# A minibinder for group 1 truncated hemoglobin from Pseudomonadota

Target sequence: MTTLFEKIGGQASVNAAIDPFYRRVLGDPYVSRFFEGVDMVKQAEKQRTFLTMAFGGPHNYSGLDMRKGHKHLVHEMGLNGTHFDHILAHLRSTLAGLGVGEALIAEVVAVAESTRADVLDL

Starting binder: NKKKKKAYAFAAFLSYLHLRILVKLYFGGGDDDFDFEGISFDPDDPEVKKLIEAHNKAQEKLFEILKELQ

Here is the predicted structure of the unmutated complex.
């Protein structure tokens, strides 16, 4: 009964991976150019407020509702499989840098890969 | 403004990807038949609370790094 979440070290490991992962992603010129010249702190606060209300509102949101909300944003920005591939490479590098074994890295990356069609709205 | 829309859309993309990974880790257990669209995000469910907390921490970190880069 050992889940993948437990095998990678649970919440502590997930928390430890977040900072280096985002630093790799946001430092990648292919990705980071989307944020140049934009006050992303202000825009991200608007996004965070919306998601907080969606989770904490008087009625439950479903995975379908979350997918519907995401769909419109993807169509406007030209996100494609190349962007997704860059992000997966950063995930692999982050986990390797934390000392995660190669087999476990492959399992986590497979989980991320399984979201590709839904995230890219394919 | 097109630049702002692209930046917002990419941040939303990262957040959604992160959410999908967390949901699959917390609820999927490696199950290939996992149905994301069928999940109800009940805020009173202890597992949903853990998911929301993890997602919020990740968003806080993303915003912290963006502040440092500004």
């Amino acid at each position: 009964m050992t889940t993948l979440f437990e095998k990678i070290g649970g919440q502590a490991s997930v928390n430890a991976a977040i900072d280096p992962f985002y630093r790799r992603v946001l430092g990648d010129p292919y990705v980071s150019r989307f944020f140049e010249g934009v006050d992303m702190v202000k825009q991200a606060e608007k996004q965070r407020t919306f998601l907080t209300m969606a989770f904490g509102g008087p009625h439950n949101y479903s995975g379908l509702d979350m997918r519907k909300g995401h769909k419109h944003l993807v169509h406007e920005m030209g996100l494609n499989g190349t962007h997704f591939d860059h992000i997966l490479a950063h995930l692999r590098s982050t986990l390797a840098g934390l000392g995660v074994g190669e087999a476990l890295i492959a399992e986590v990356v497979a989980v991320a890969e399984s979201t590709r069609a839904d995230v890219l709205d394919l | 403004n097109k630049k702002k829309k692209k930046a917002y859309a990419f941040a939303a993309f990262l957040s959604y990807l992160h959410l999908r990974i967390l949901v699959k880790l917390y609820f999927g257990g490696g199950d290939d038949d996992f149905d994301f669209e069928g999940i109800s995000f009940d805020p009173d469910d202890p597992e949903v609370k853990k998911l929301i907390e993890a997602h919020n921490k990740a968003q806080e970190k993303l915003f912290e790094i963006l502040k440092e880069l500004q």

All structures and binding outcomes here were predicted by computation rather than measured.

## K to E at position 4, Q to N at position 59

This step was computed to be favorable, and the variant became the current lead. In the binder's first helix, K4 had only grazed the target, whereas E4 made a backbone hydrogen bond with target Q43. In the second helix, the shorter N59 still packed on target L51. Either mutation could have supplied the gain.

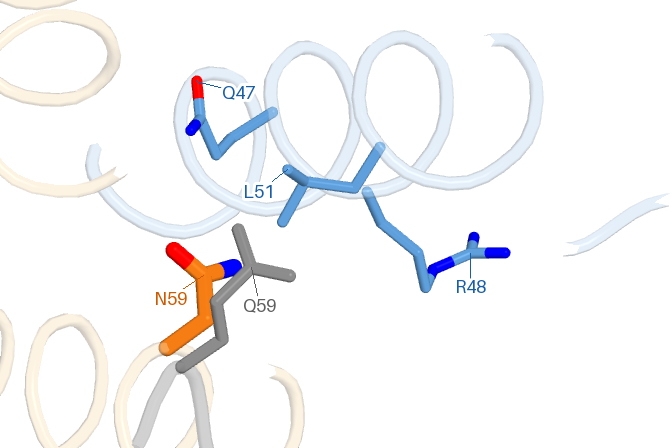
Q to N at position 59 near target Q47, R48 and L51, with the old side chain gray, the new orange and target residues blue. In every panel, a dashed line is a polar contact in that particular model; the description keeps to bonds found in a majority of the models.

## F to V at position 10, F to R at position 13, I to P at position 65

The combination was computed to be strongly unfavorable, with no reliable pose. Binder F10 had packed against target V31, F34 and F35, and F13 against target L79, F84 and I87. Shrinking one ring and replacing the other with a charge probably undermined this packing, while proline could have disrupted the second helix.

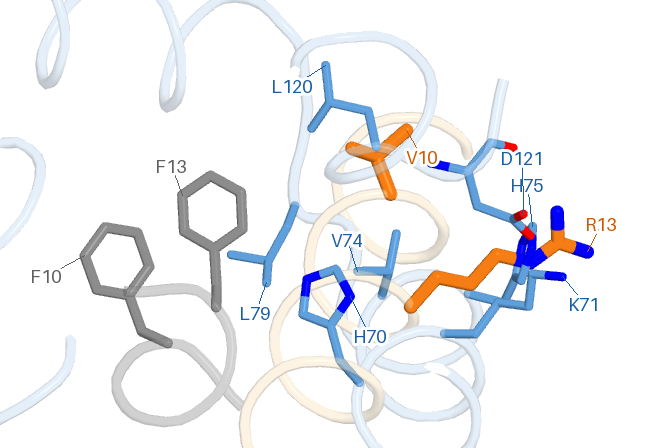
The mutations at positions 10 and 13, overlaid on the earlier pose near target H70, V74 and L79.

## A to L at position 12, S to H at position 15, I to T at position 65

These mutations were computed to be very unfavorable, leaving the pose uncertain. Binder S15 had hydrogen-bonded to target Q47, and I65 had packed on target Y22, R23 and L26. Bulk at 12 or 15 may have crowded the interface, and threonine offered less hydrophobic surface.

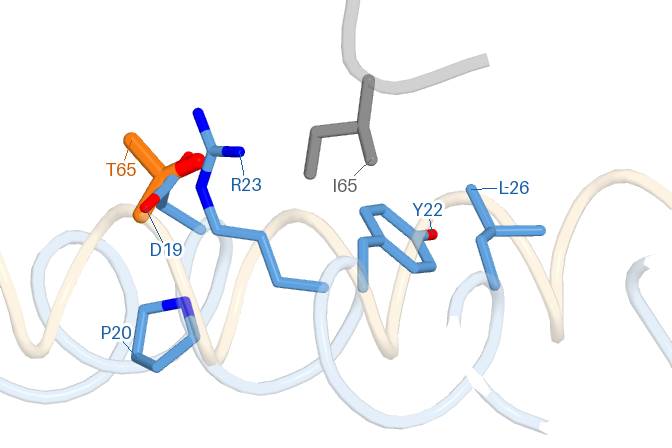
I to T at position 65, overlaid on the earlier pose near target Y22, R23 and L26.

## L to Y at position 25, K to I at position 50, I to K at position 52

Computed as strongly unfavorable, this variant could not be placed with confidence. Binder L25 had rested on target L4 and F5, and I52 on target F55, while K50 had no consistent partner. A larger ring or a charge plausibly suited those hydrophobic patches poorly.

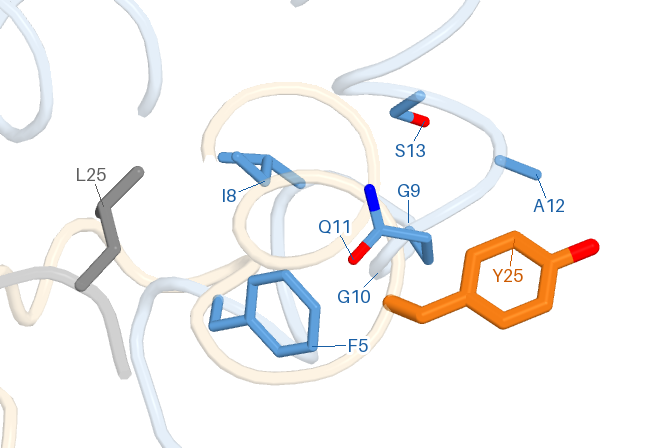
L to Y at position 25, overlaid on the earlier pose near target F5, I8 and Q11.

## K to Y at position 61, E to M at position 68

The pair was computed to be highly unfavorable and gave no dependable pose. Binder K61 and E68, both in the second helix, had formed salt bridges with target D19 and R23, respectively. Neutral replacements could sustain neither, which may explain the loss.

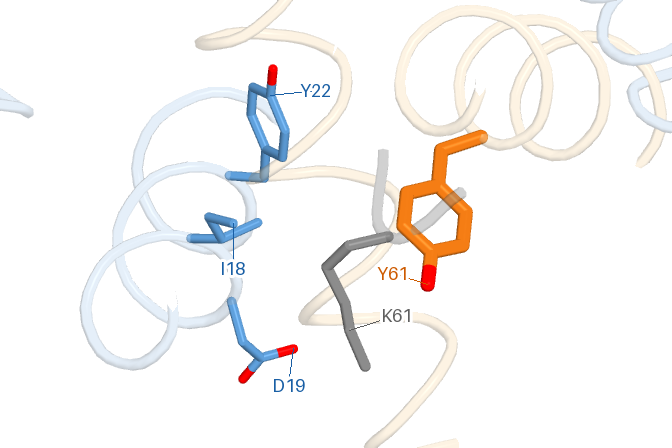
K to Y at position 61, overlaid on the earlier pose near target I18, D19 and Y22.

## S to K at position 15, K to W at position 57

The computed effect was strongly unfavorable, and the binding mode was unresolved. Binder K57 had no regular target contact, so suspicion fell on replacing the small S15, partner of target Q47, with a long, charged side chain.

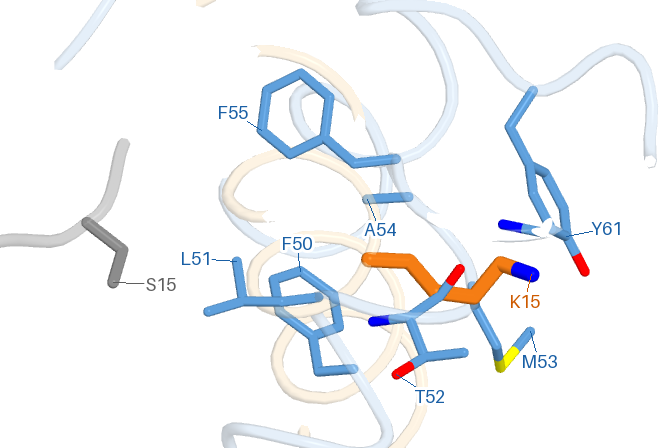
S to K at position 15, overlaid on the earlier pose near target F50, L51 and F55.

## Y to E at position 8, I to V at position 21

This step was computed to be strongly favorable, and both mutations were carried forward. Binder Y8 had packed on target K46 and L73; E8 instead formed a salt bridge with K46. Further along the first helix, V21 preserved the contact with target A112. Charge pairing was a plausible contributor, though neither mutation was tested alone.

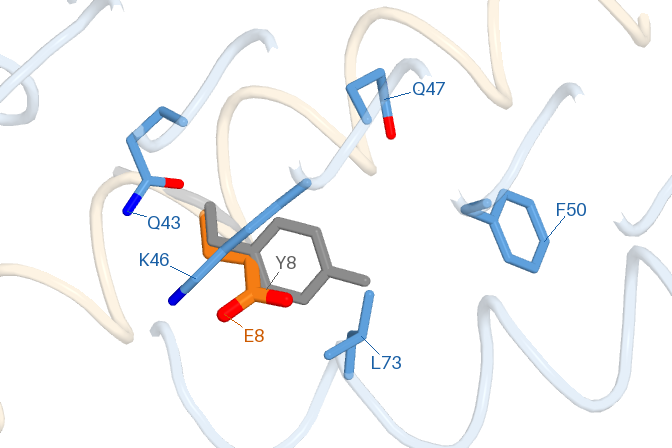
Y to E at position 8 near target Q43, K46 and L73.

## E to Y at position 8, F to M at position 10, A to I at position 54

Together these were computed to be roughly neutral, so the current lead stood. Binder Y8 traded the salt bridge for packing on target Q47, F50 and L73. Binder M10 kept most of phenylalanine's partners, and I54 reached target F5 and Q11. Gains and losses may have cancelled.

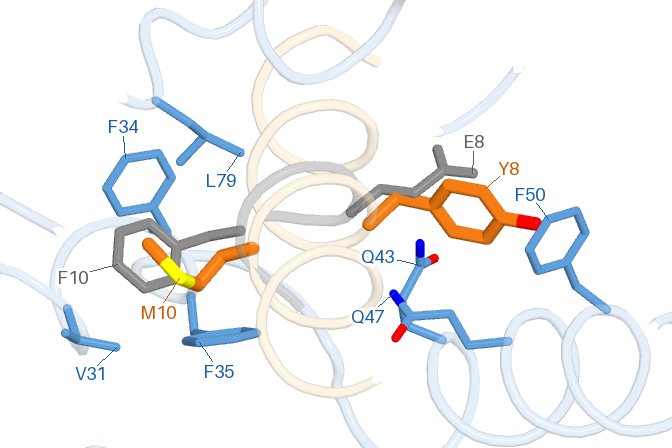
The mutations at positions 8 and 10 near target F34, F35 and Q47.

## A to I at position 54, I to L at position 65

This pairing was computed to be unfavorable. Binder I54 again reached target F5 and Q11, but L65 lost target L26 while keeping Y22 and R23. Isoleucine's branching may have fitted that surface better.

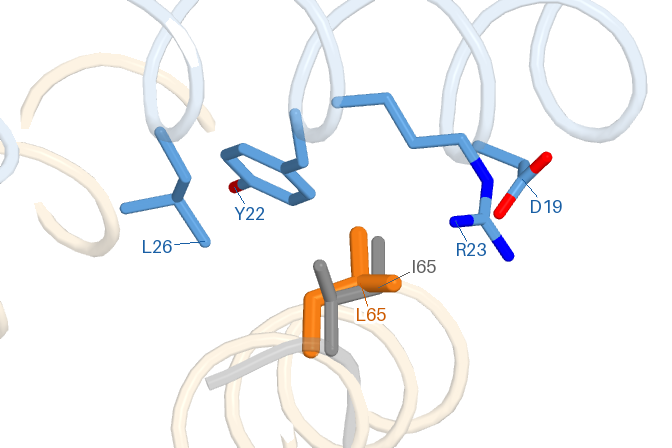
I to L at position 65 near target Y22, R23 and L26.

## R to L at position 20, H to Q at position 55

The variant was computed to be strongly unfavorable. Binder L20 still touched target T115 but could not replace arginine's salt bridge with target D118. Since binder Q55 kept histidine's packing on target F55, the missing charge seemed the likelier cause.

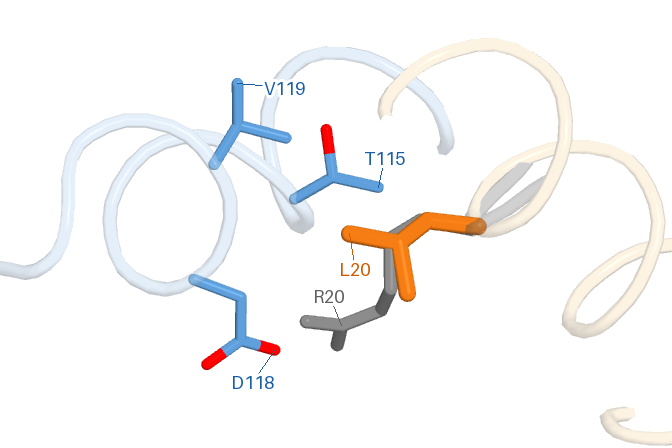
R to L at position 20 near target T115, D118 and V119.

## F to W at position 36, D to G at position 42

These loop mutations were computed to be unfavorable. Binder W36 gained a hydrogen bond to the backbone of target G63 but lost target M66. Binder G42 largely gave up aspartate's contact with target N60 and may have loosened the loop.

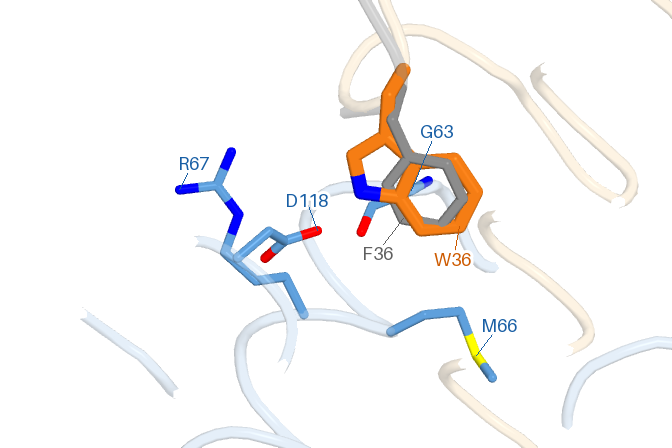
F to W at position 36 near target G63, M66 and R67.

## K to E at position 5, E to M at position 8

The step was computed to be very unfavorable, and the pose moved. Binder E5 put a negative charge beside target E76, while M8 forfeited the salt bridge to target K46. The bridge between binder E4 and target K42 also disappeared, suggesting a poorer electrostatic match overall.

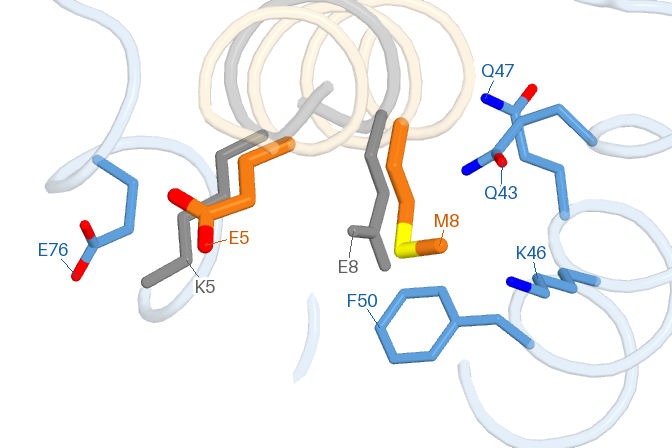
The mutations at positions 5 and 8 near target K46, Q47 and E76.

## A to L at position 7, E to Q at position 37, I to M at position 65

A strongly unfavorable result was computed, without a trustworthy pose. Binder A7 had nestled against target F35 and V38, where leucine may not have fitted. The loop also lost the charge with which E37 had paired with target R67, and methionine altered the side chain facing target Y22 and L26.

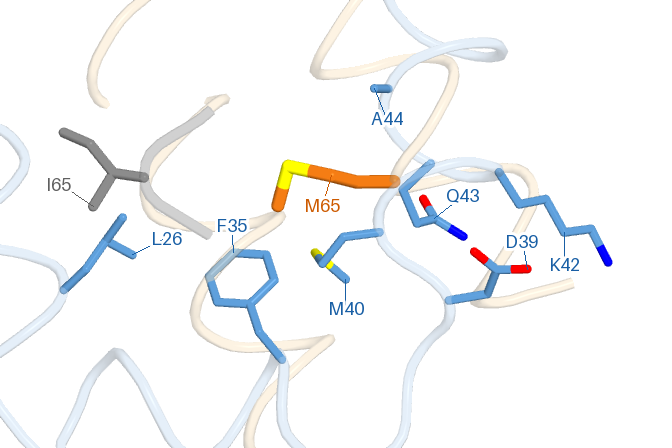
I to M at position 65, overlaid on the earlier pose near target L26, F35 and M40.

## E to A at position 4, K to I at position 6

This pair was computed to be severely unfavorable, with no convincing placement. Alanine could not keep binder E4's salt bridge to target K42, and K6 had only brushed target F34 and M77. These contacts hardly explained so large a loss.

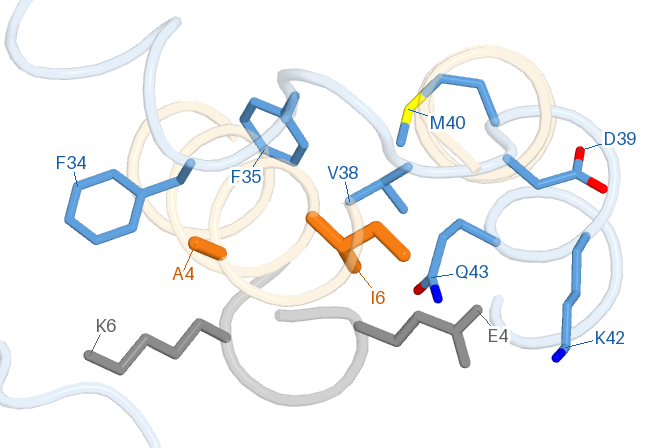
The mutations at positions 4 and 6, overlaid on the earlier pose near target F34, V38 and K42.

## F to M at position 10, H to M at position 18, I to F at position 39

The trio was computed to be favorable and became the current lead. Binder M10 stayed on target V31, F34 and F35, exchanging M77 for L79. Where binder H18 had touched target I18, M18 packed on target F21 and Y22, aromatic partners well suited to a flexible, nonpolar side chain. Binder F39 retained the backbone hydrogen bond to target G63. No single mutation could be credited.

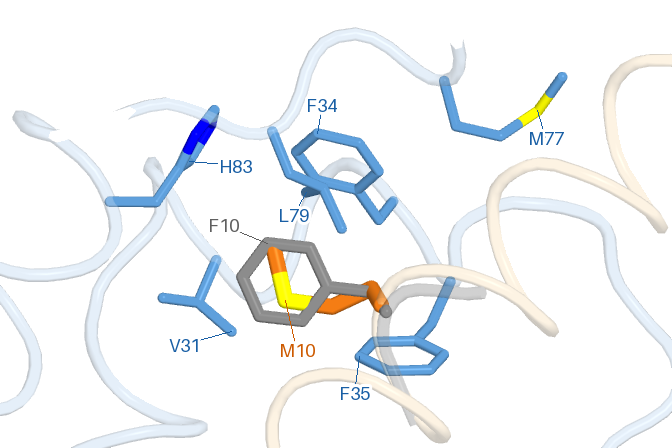
F to M at position 10 near target V31, F34, F35 and L79.

## S to A at position 40, F to S at position 41

Here the computed outcome was unfavorable. Binder position 40 made little contact either way. Binder F41, however, had packed on target F55, S62 and M66 and shared a backbone hydrogen bond with target Y61. Serine kept none of these, probably weakening the loop's hold.

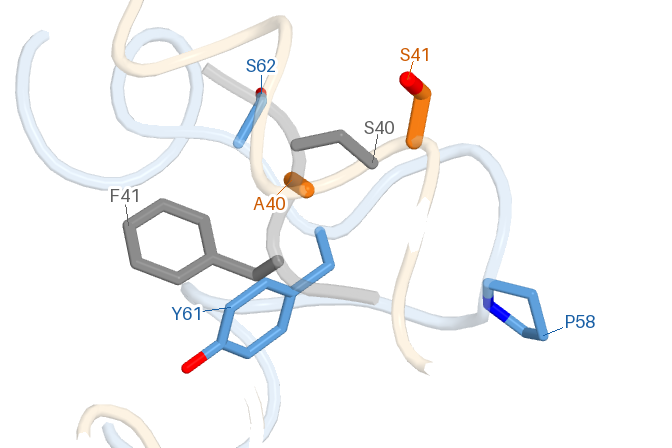
The mutations at positions 40 and 41 near target P58, Y61 and S62, with the old binder overlaid on the new pose.

## F to W at position 36, F to I at position 39

This step was computed to be unfavorable. Both binder positions lost their backbone hydrogen bonds to target G63. Isoleucine at 39 had made that bond in earlier designs, so tryptophan may have disturbed the loop.

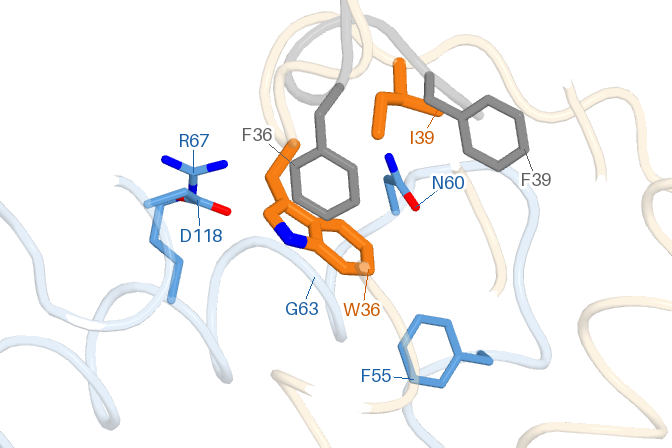
The mutations at positions 36 and 39 near target N60, G63 and R67, with the old binder overlaid on the new pose.

## A to I at position 7, I to Q at position 65

The mutations were computed to be strongly unfavorable, and no credible pose emerged. Isoleucine may have crowded target F35 and V38, while polar glutamine was probably a poor match for target Y22 and L26.

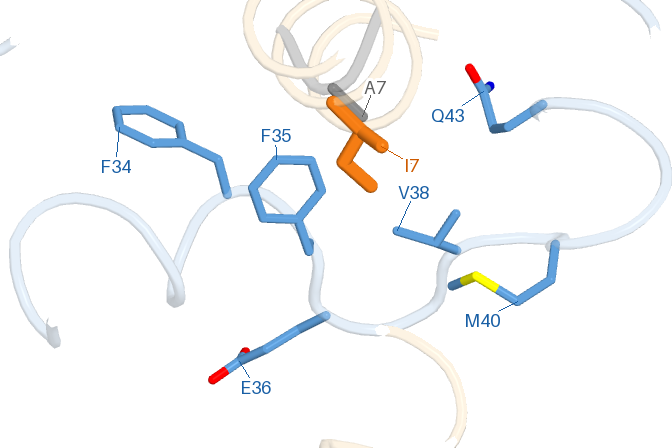
A to I at position 7 near target F34, F35 and V38.

## What the predictions favored

The best design carried E4, E8, M10, M18, V21, F39 and N59. It was computed to be far more favorable than the start, with a confidently modelled interface.

Final binder: NKKEKKAEAMAAFLSYLMLRVLVKLYFGGGDDDFDFEGFSFDPDDPEVKKLIEAHNKANEKLFEILKELQ

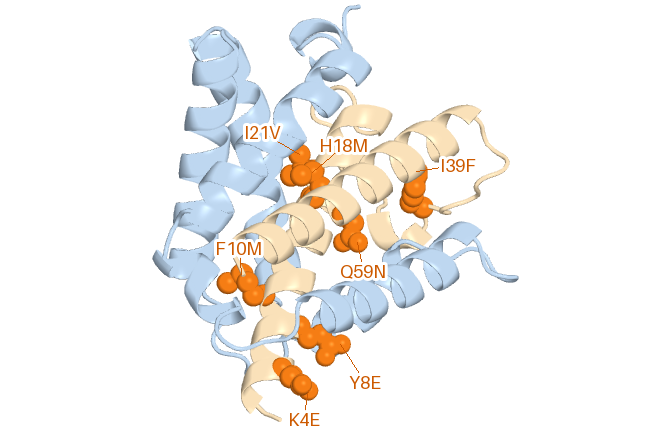
The final complex, target pale blue and binder pale orange, with mutated side chains as orange spheres.

The predictions favored a hydrophobic first helix, with binder M10 against target F34 and F35, F13 against F84 and I87, and M18 against F21 and Y22. They also favored small side chains at binder positions 7 and 15. In the loop, binder F36, F39 and F41 made backbone hydrogen bonds to target G63 or Y61, and in the second helix I65 covered target Y22 and L26.

Around this core, the preferred designs paired binder R20 with target D118, E37 with R67, K61 with D19, and E68 with R23. Glutamates at binder positions 4 and 8 were retained, although their salt bridges were absent from the final model.

Changes to avoid, on these predictions, were enlarging binder position 7 or 15, placing tryptophan at 36, stripping the ring from 41, removing those paired charges and replacing I65. Each was tested only alongside other mutations, so its individual cost remained an inference.